User: This site on acylphosphatase poses a mixed chemical problem: a glycine-rich loop offers polar backbone, while a nearby helix and a second loop offer nonpolar side chains. How does a nanobody satisfy both?

The target sequence is: MKRKRLTIHGRVQGVGFRAAAKQKADYLGICGWVKNQPDGTVLMEAEGEETVLNTFVDEISKGPTPFSSIRHIDQEDREDSKQHNKFKVIH

The starting nanobody is: QVQLQESGGGLVQAGGSLRLSCAASGRTSSILIMGWFRQAPGKEREFVAAINWRAGTTNYADSVKGRFTISRDNAKNTVYLQMNSLKPEDTAVYYCAALARVSSTEEEVYWGQGTQVTVSS

The two are predicted to dock like this:
């Protein structure tokens, strides 16, 4: 079980990013949360099996909706404890 | 629950202009963003322009900035793409798309069937 904190830059707010990220996470069995930040980025925490988590991050980096465009993603590993049982959109 | 119908495509000479329309029907009150994408033969679908339904703010692909203008008519639930200074590389099927709220925490993207734009040199 791995956990990552992601800060996502680009055209990522107001483009369906959070909803699409949740749909992808639910499909893959990824837990965590996603929210918009005041600085225009999207902040996300994602938790799951390492291979599945890497797949999720790769899919996110491609832009989870056609309206979104990813400039880059800052990733930080947050190992150890399981902290989530579902994936939530935070408003 | 949102249906989109494009119109206005056709054949036009390079340097010319064309105006695309996309009428939305169904649960149009749930629409958050409308926009345009295009797909040339053998290429991936690419973003062209979008407008936030409430705020009216717009976004454009770099390749069309200054030439294309997206606008809306809220009374008709219709979005327009005014395409000026057209180039042969603008030739593609143009798709209307809408981002709509489907629940308090979920949104979904709806697509039209596309309209062909052909720019001859």
């Amino acid at each position: 079980m791995k956990r990552k904190r992601l800060t996502i830059h680009g055209r990522v707010q107001g483009v369906g990013f959070r909803a699409a990220a949740k749909q992808k996470a639910d499909y893959l069995g990824i837990c965590g949360w996603v929210k918009n930040q005041p600085d225009g980025t999207v902040l996300m925490e994602a938790e799951g099996e390492e291979t599945v988590l890497n797949t999720f991050v790769d899919e996110i980096s491609k832009g989870p909706t056609p309206f979104s465009s990813i400039r880059h993603i800052d990733q930080e590993d947050r190992e150890d404890s399981k902290q989530h049982n579902k994936f939530k959109v935070i408003h | 629950q949102v249906q989109l119908q494009e119109s206005g495509g056709g054949l036009v000479q390079a340097g010319g202009s064309l105006r695309l329309s996309c009428a939305a029907s169904g649960r149009t009150s749930s629409i958050l963003i409308m926009g345009w994408f295009r797909q040339a033969p053998g290429k991936e679908r690419e973003f062209v322009a979008a407008i936030n339904w409430r705020a009216g703010t717009t976004n454009y692909a770099d390749s069309v900035k200054g030439r294309f203008t997206i606008s809306r008519d809220n009374a008709k639930n219709t979005v327009y793409l005014q395409m000026n200074s057209l180039k042969p590389e603008d030739t593609a099927v143009y798709y209307c798309a809408a981002l709509a709220r489907v629940s308090s925490t979920e949104e979904e993207v709806y697509w039209g069937q596309g309209t062909q734009v052909t720019v001859s040199s």

Advisor: In general, polar groups need partners to replace the water they lose, and nonpolar groups need a close fit. Here the site comprises target strand residue R11, the loop Q13 to G16, helix residues A19, A20 and Q23, and the loop T65 to F67. Every structure and outcome discussed here is computed, not measured. Numbering runs sequentially along each chain, without an antibody scheme. Each mutant is built on and compared with the incumbent, the best design so far.

User: Is N52→E, in CDR2, a neutral change for binding?

Advisor: No, it is predicted to be beneficial, and this mutant becomes the incumbent. The starting nanobody has no reliable placement on the target. In the mutant, E52 rests against target G14, hydrogen-bonds to the G16 backbone and forms a salt bridge with R18. A carboxylate plausibly suits this combination of backbone amides and positive charge.

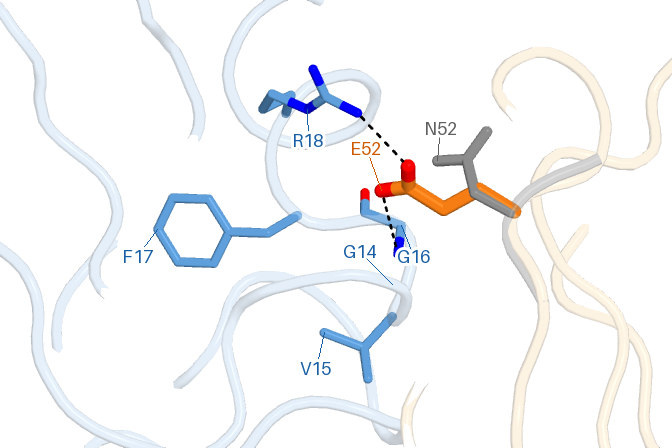
N52→E beside target G14 to R18, overlaid in the new pose, with the old side chain gray, the new one orange and target residues blue. In every panel, a dashed line is a polar contact in that particular model; the discussion ignores those that don't recur across predictions.

User: Were the binder to carry A50→V, how would it fare?

Advisor: Likely worse than the incumbent. A50 in CDR2 lies against target F67, and with valine the binder has no dependable pose. A branched side chain may need more room than this spot allows.

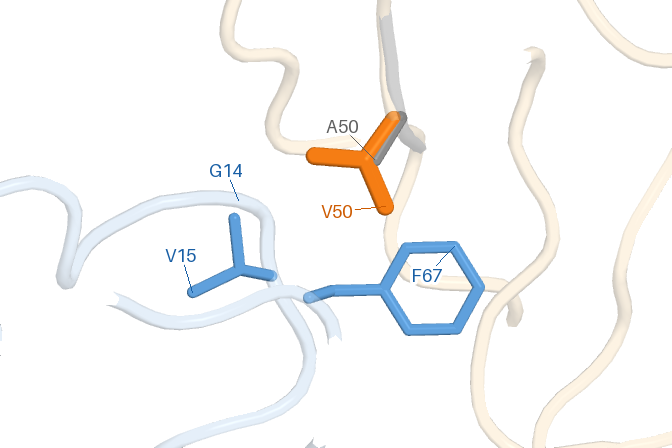
A50→V overlaid on the earlier pose, near target G14, V15 and F67.

User: For G35→N, which way does binding move?

Advisor: Sharply downward, in the prediction. G35 in CDR1 only grazes target F67, and the mutant cannot be placed with confidence. Glycine may matter for the space it leaves, which asparagine would fill with a polar group.

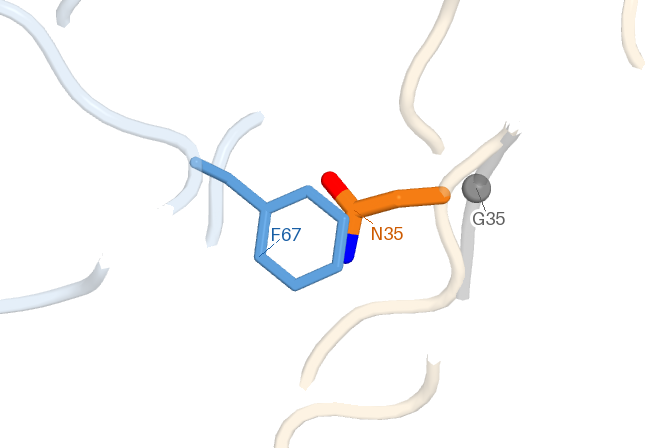
G35→N overlaid on the earlier pose, beside target F67.

User: Should A97→I go into the affinity-maturation round?

Advisor: No, it is expected to undermine binding. A97 in CDR3 also meets target F67, and isoleucine leaves the pose uncertain. Together, binder positions 35, 50 and 97 seem to line a hollow for that ring, which larger residues would crowd.

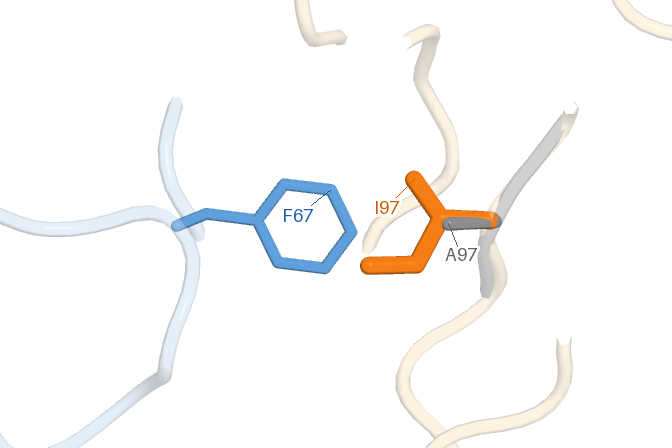
A97→I overlaid on the earlier pose, beside target F67.

User: Is R101→K neutral as far as binding goes?

Advisor: Yes, it is predicted to be about neutral, so R101 stays. Either residue at this CDR3 position leans on target Q23, consistent with both being long, flexible and positive.

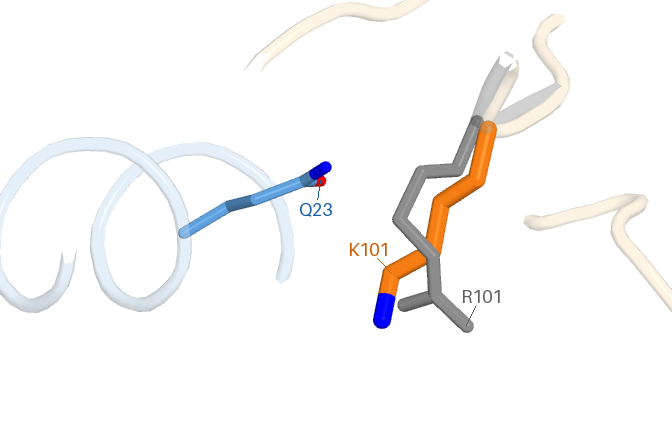
R101→K beside target Q23.

User: How would a binder carrying E52→K/R101→S compare?

Advisor: Likely worse than the incumbent. No trustworthy pose remains to replace E52's contacts with target G14, G16 and R18, or R101's with Q23. Lysine could repel target R18, but the two changes come together, so neither can take the blame alone.

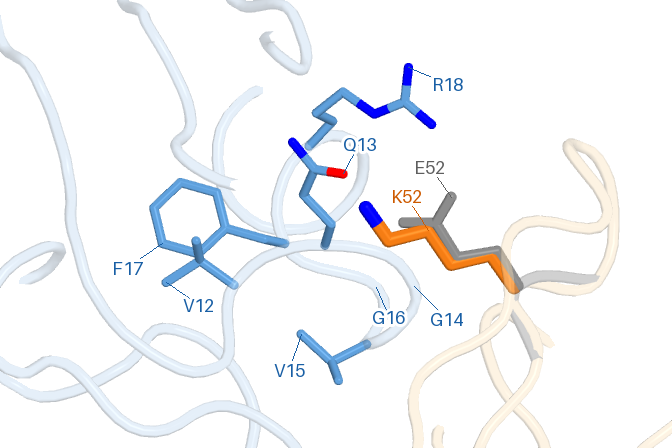
E52→K overlaid on the earlier pose, along target V12 to R18.

User: In which direction does T105→D take binding?

Advisor: Downward: modelled binding deteriorates. T105 in CDR3 sits against target Y27, whereas the aspartate mutant has no convincing placement. A carboxylate may be a poorer neighbor for that ring than threonine, with its methyl group.

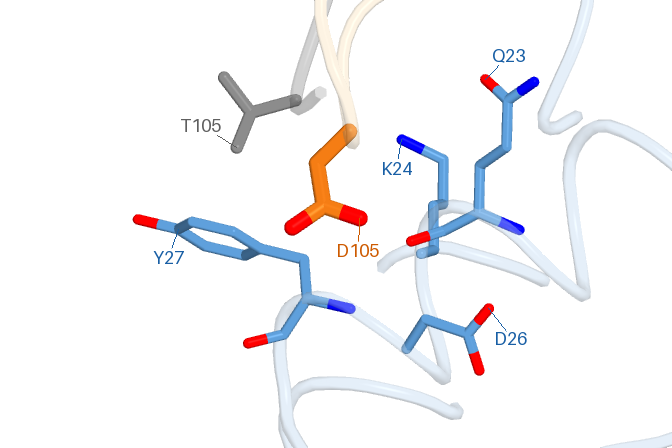
T105→D overlaid on the earlier pose, near target Q23, K24, D26 and Y27.

User: Does I33→A/N59→S belong in the maturation round?

Advisor: It is optional, since predicted binding is about the same, and it is not carried forward. In CDR1, A33 keeps target F67 but loses V15. In CDR2, S59 keeps target G14 but gives up R11, V15 and a hydrogen bond to the Q13 backbone. Binder F47 also leaves target F67. New contacts, from binder E52 to target V15 and binder V109 to F67, may compensate.

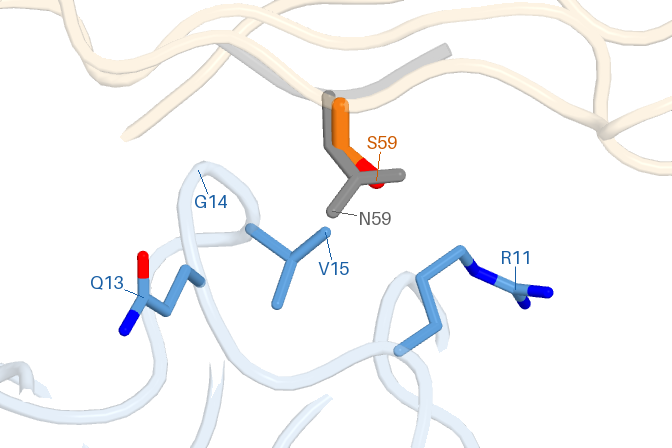
N59→S near target R11, Q13, G14 and V15.

User: Is E107→L a neutral change?

Advisor: No, it is predicted to be highly beneficial, and this mutant is the new incumbent. E107 in CDR3 hardly reaches target Q23. Leucine settles against A19, A20 and Q23, and its backbone hydrogen-bonds to Q23. The helix's alanines probably suit a hydrocarbon better than a charge.

Binder F37 also gains target P66, while R101 leaves Q23. E52 loses both its hydrogen bond and its salt bridge, so a design can improve while giving up attractive polar contacts.

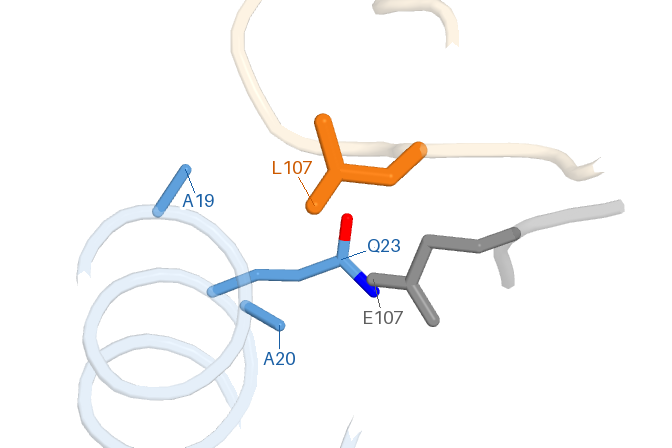
E107→L beside target A19, A20 and Q23.

User: Were the binder to carry N59→L/L107→H, how would it do?

Advisor: Likely far worse than the incumbent, and in a different pose. Position 59 trades target R11, V15 and the Q13 hydrogen bond for P66, while H107 leaves the helix and merely brushes target R11. Two footholds go at once, and their separate costs are unknown.

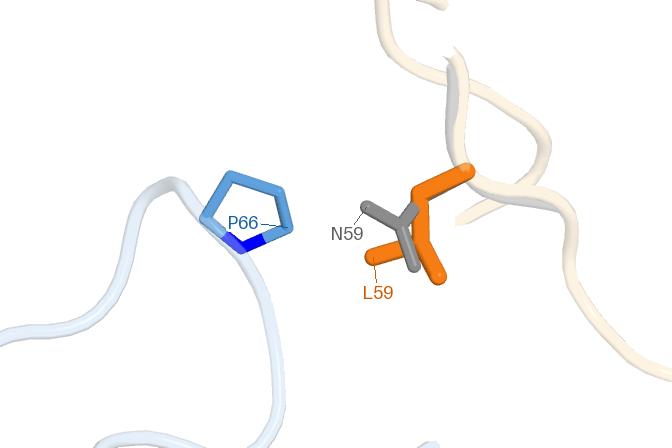
N59→L near target P66, with the old binder overlaid on the new pose.

User: For A97→E, what is the direction of any change?

Advisor: Steeply downward, as computed. Glutamate touches target F67 just as alanine does, so the contacts alone do not explain it. Extra bulk would fit the isoleucine result, and burying a charge beside the ring may add to the cost.

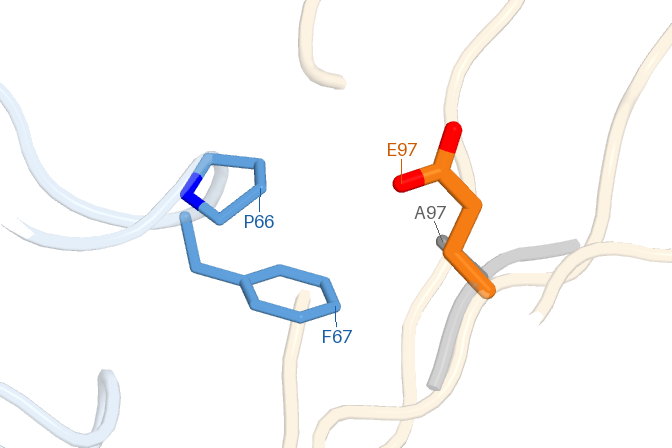
A97→E beside target P66 and F67.

User: Should L107→F be taken into maturation?

Advisor: No, it is predicted to weaken binding. Phenylalanine retains target A19 and Q23, including the hydrogen bond, but loses A20. Its flat ring may follow the helix less closely than leucine does, suggesting that shape matters alongside hydrophobicity.

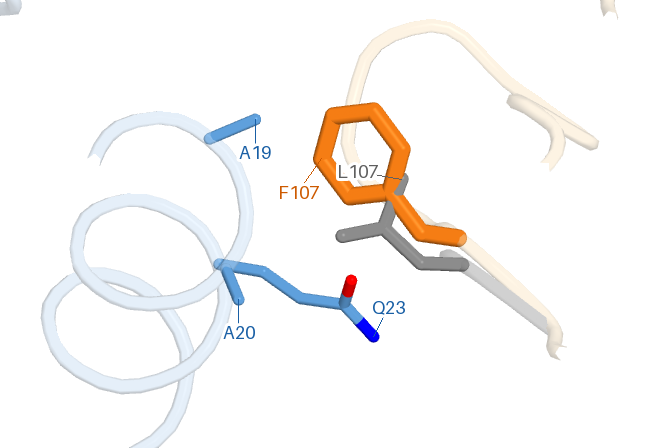
L107→F beside target A19, A20 and Q23.

User: Is L99→R/L107→I neutral for binding?

Advisor: No, it is predicted to be strongly detrimental, and the pose shifts. L99 in CDR3 lies against target T65 and F67; arginine keeps F67, loses T65 and hydrogen-bonds to the P66 backbone. I107 abandons the helix, its backbone bonding to target R11 instead. The new bonds apparently do not repay the lost packing, though either change could drive the shift.

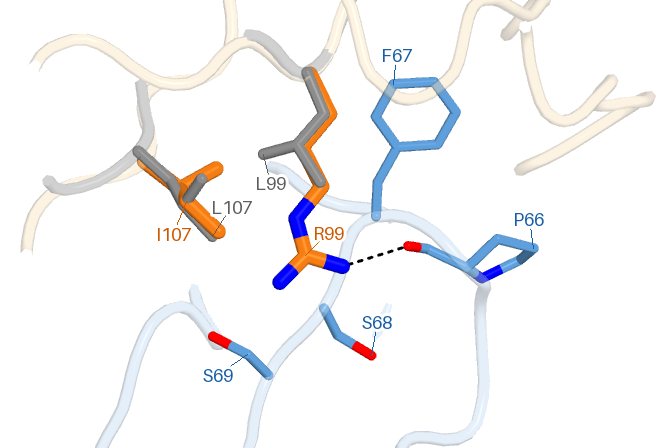
L99→R/L107→I overlaid in the new pose, with target P66, F67, S68 and S69.

User: How would the binder fare with L99→F?

Advisor: Likely worse than the incumbent. F99 keeps target T65 and F67 and adds P66, while binder L32 gains target A19 and E52 regains G16. However, binder F37 loses P66, and L107 loses A19 and its hydrogen bond to Q23. The larger ring seems to gain local contact at the expense of the hold on the helix.

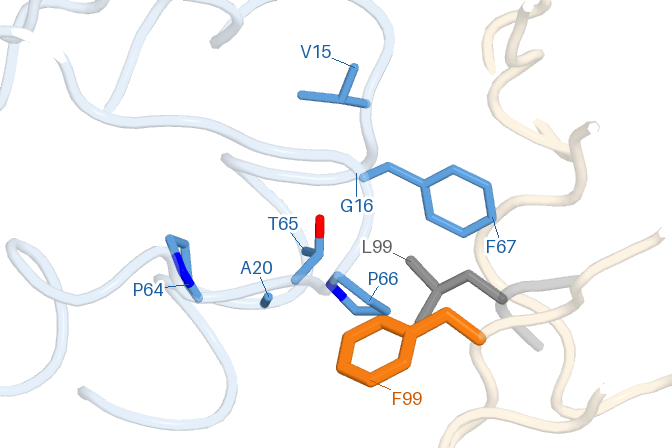
L99→F among target V15, G16, A20 and P64 to F67.

User: Which way does binding go with A50→M/E52→Y?

Advisor: Far downward, by prediction. M50 adds target R11 to its F67 contact, and Y52 stays against target G14 and bonds to its backbone. Elsewhere, binder F47, L99 and L107 lose target F67, T65 and A20, respectively. Crowding at position 50 would agree with the valine result, but tyrosine's share cannot be separated.

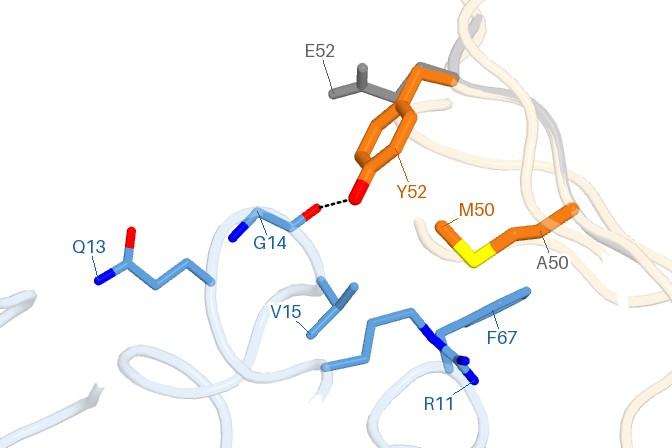
A50→M/E52→Y overlaid in the new pose, near target R11, Q13 to V15 and F67.

User: Should S103→T/E106→R go into the maturation round?

Advisor: Yes, it is expected to boost binding, and this mutant becomes the incumbent. The contacts do not show why: before and after, CDR3 position 103 has no lasting target contact and 106 only skims target Q23. Altered charge or loop shape could contribute, but neither change is tested alone.

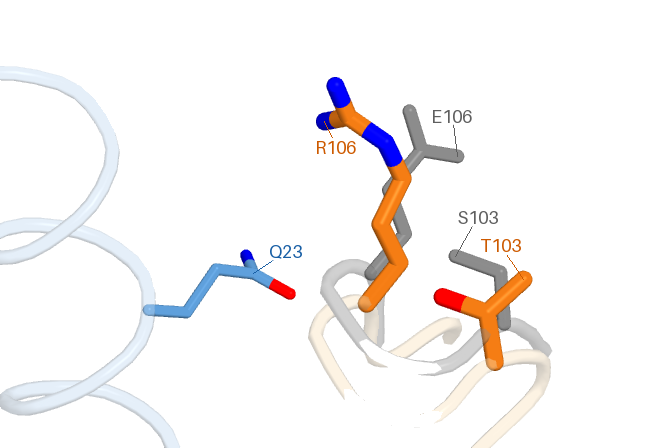
S103→T/E106→R with target Q23.

User: Is A98→S a neutral change?

Advisor: Yes, computed binding is about the same, and A98 stays. Both residues at this CDR3 position make only glancing contact with target F67, so the added hydroxyl seems to have little to gain or disturb.

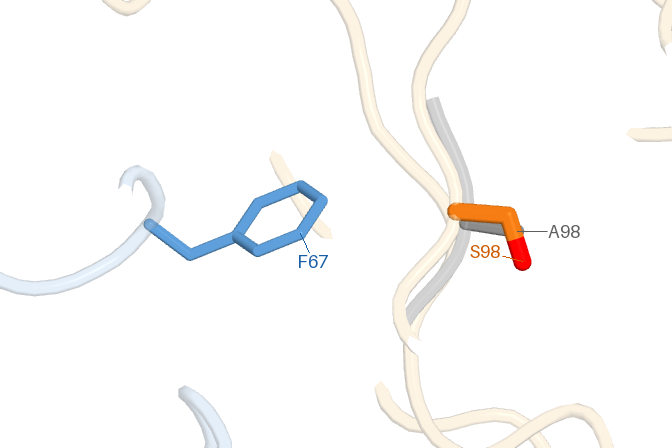
A98→S near target F67.

User: Were the binder to carry S104→P, how would it compare?

Advisor: Likely on par with the incumbent, which keeps S104. Neither residue engages the target consistently, and this part of CDR3 appears to tolerate proline's restricted backbone.

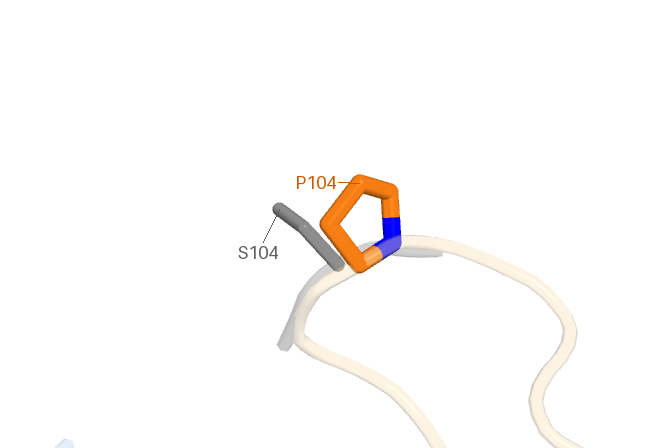
S104→P, with no target residue close enough to draw.

User: For L99→T/T105→R, which way does binding move?

Advisor: Downward, according to the prediction. T99 keeps target T65 but loses F67, while position 105 goes from grazing target Q23 to resting on Y27. Binder L32 gains target A19, and E52 bonds to the V15 and G16 backbone. Against that, L107 loses A19 and its Q23 hydrogen bond, and binder W111 loses target P66. Threonine may be too short to replace leucine, though its effect is not isolated.

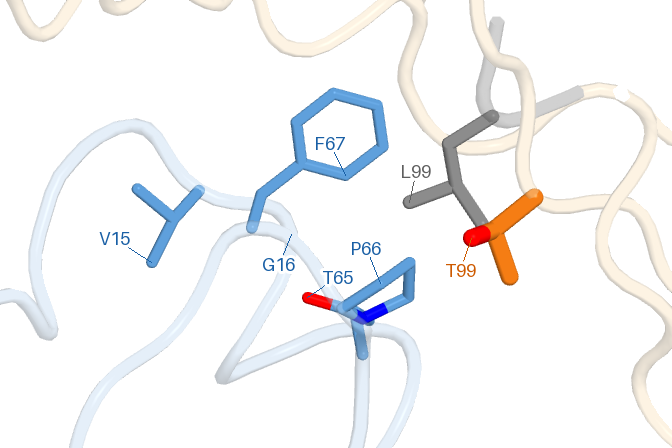
L99→T near target V15, G16 and T65 to F67.

User: Which design is best overall?

Advisor: The one carrying N52→E/S103→T/E106→R/E107→L. It is predicted to bind far better than the start, with a confidently modelled interface.

Its sequence is: QVQLQESGGGLVQAGGSLRLSCAASGRTSSILIMGWFRQAPGKEREFVAAIEWRAGTTNYADSVKGRFTISRDNAKNTVYLQMNSLKPEDTAVYYCAALARVTSTRLEVYWGQGTQVTVSS

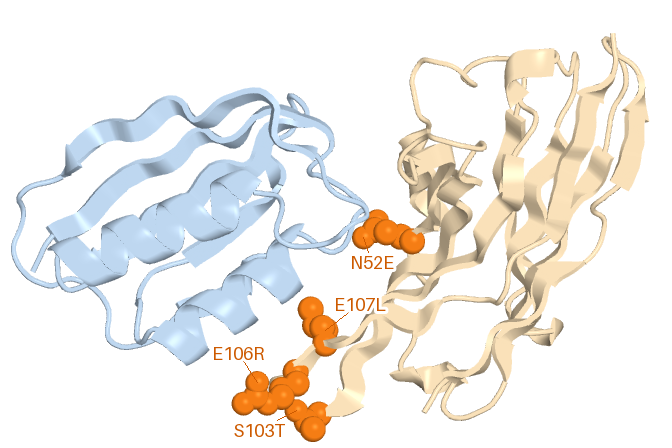
The final complex, with the target pale blue, the binder pale orange and side chains that differ from the start as orange spheres.

User: What does this target want from a binder?

Advisor: The predictions favor a fitted nonpolar pocket around target F67, formed by binder I33, F37, F47, A50, A97 and L99, with F37, V109 and W111 covering target P66. They favor keeping binder positions 35, 50 and 97 small, and leucine at 99. Against the target helix, they prefer leucine at binder 107, which spans A19, A20 and Q23 and makes a backbone hydrogen bond to Q23.

At the target's glycine-rich loop, glutamate is the best residue tried at binder 52, although in the final model it only rests on G14. Binder N59 meets target R11 and the Q13 backbone, but shrinking it together with I33 is tolerated, as are the single changes tried at 98, 101 and 104. T103 and R106 are favored as a pair, for reasons the contacts leave open.

The predictions argue against added bulk or charge around target F67, aspartate at binder 105, phenylalanine in place of L99 or L107, and new contacts that come at the cost of L107's fit against the helix.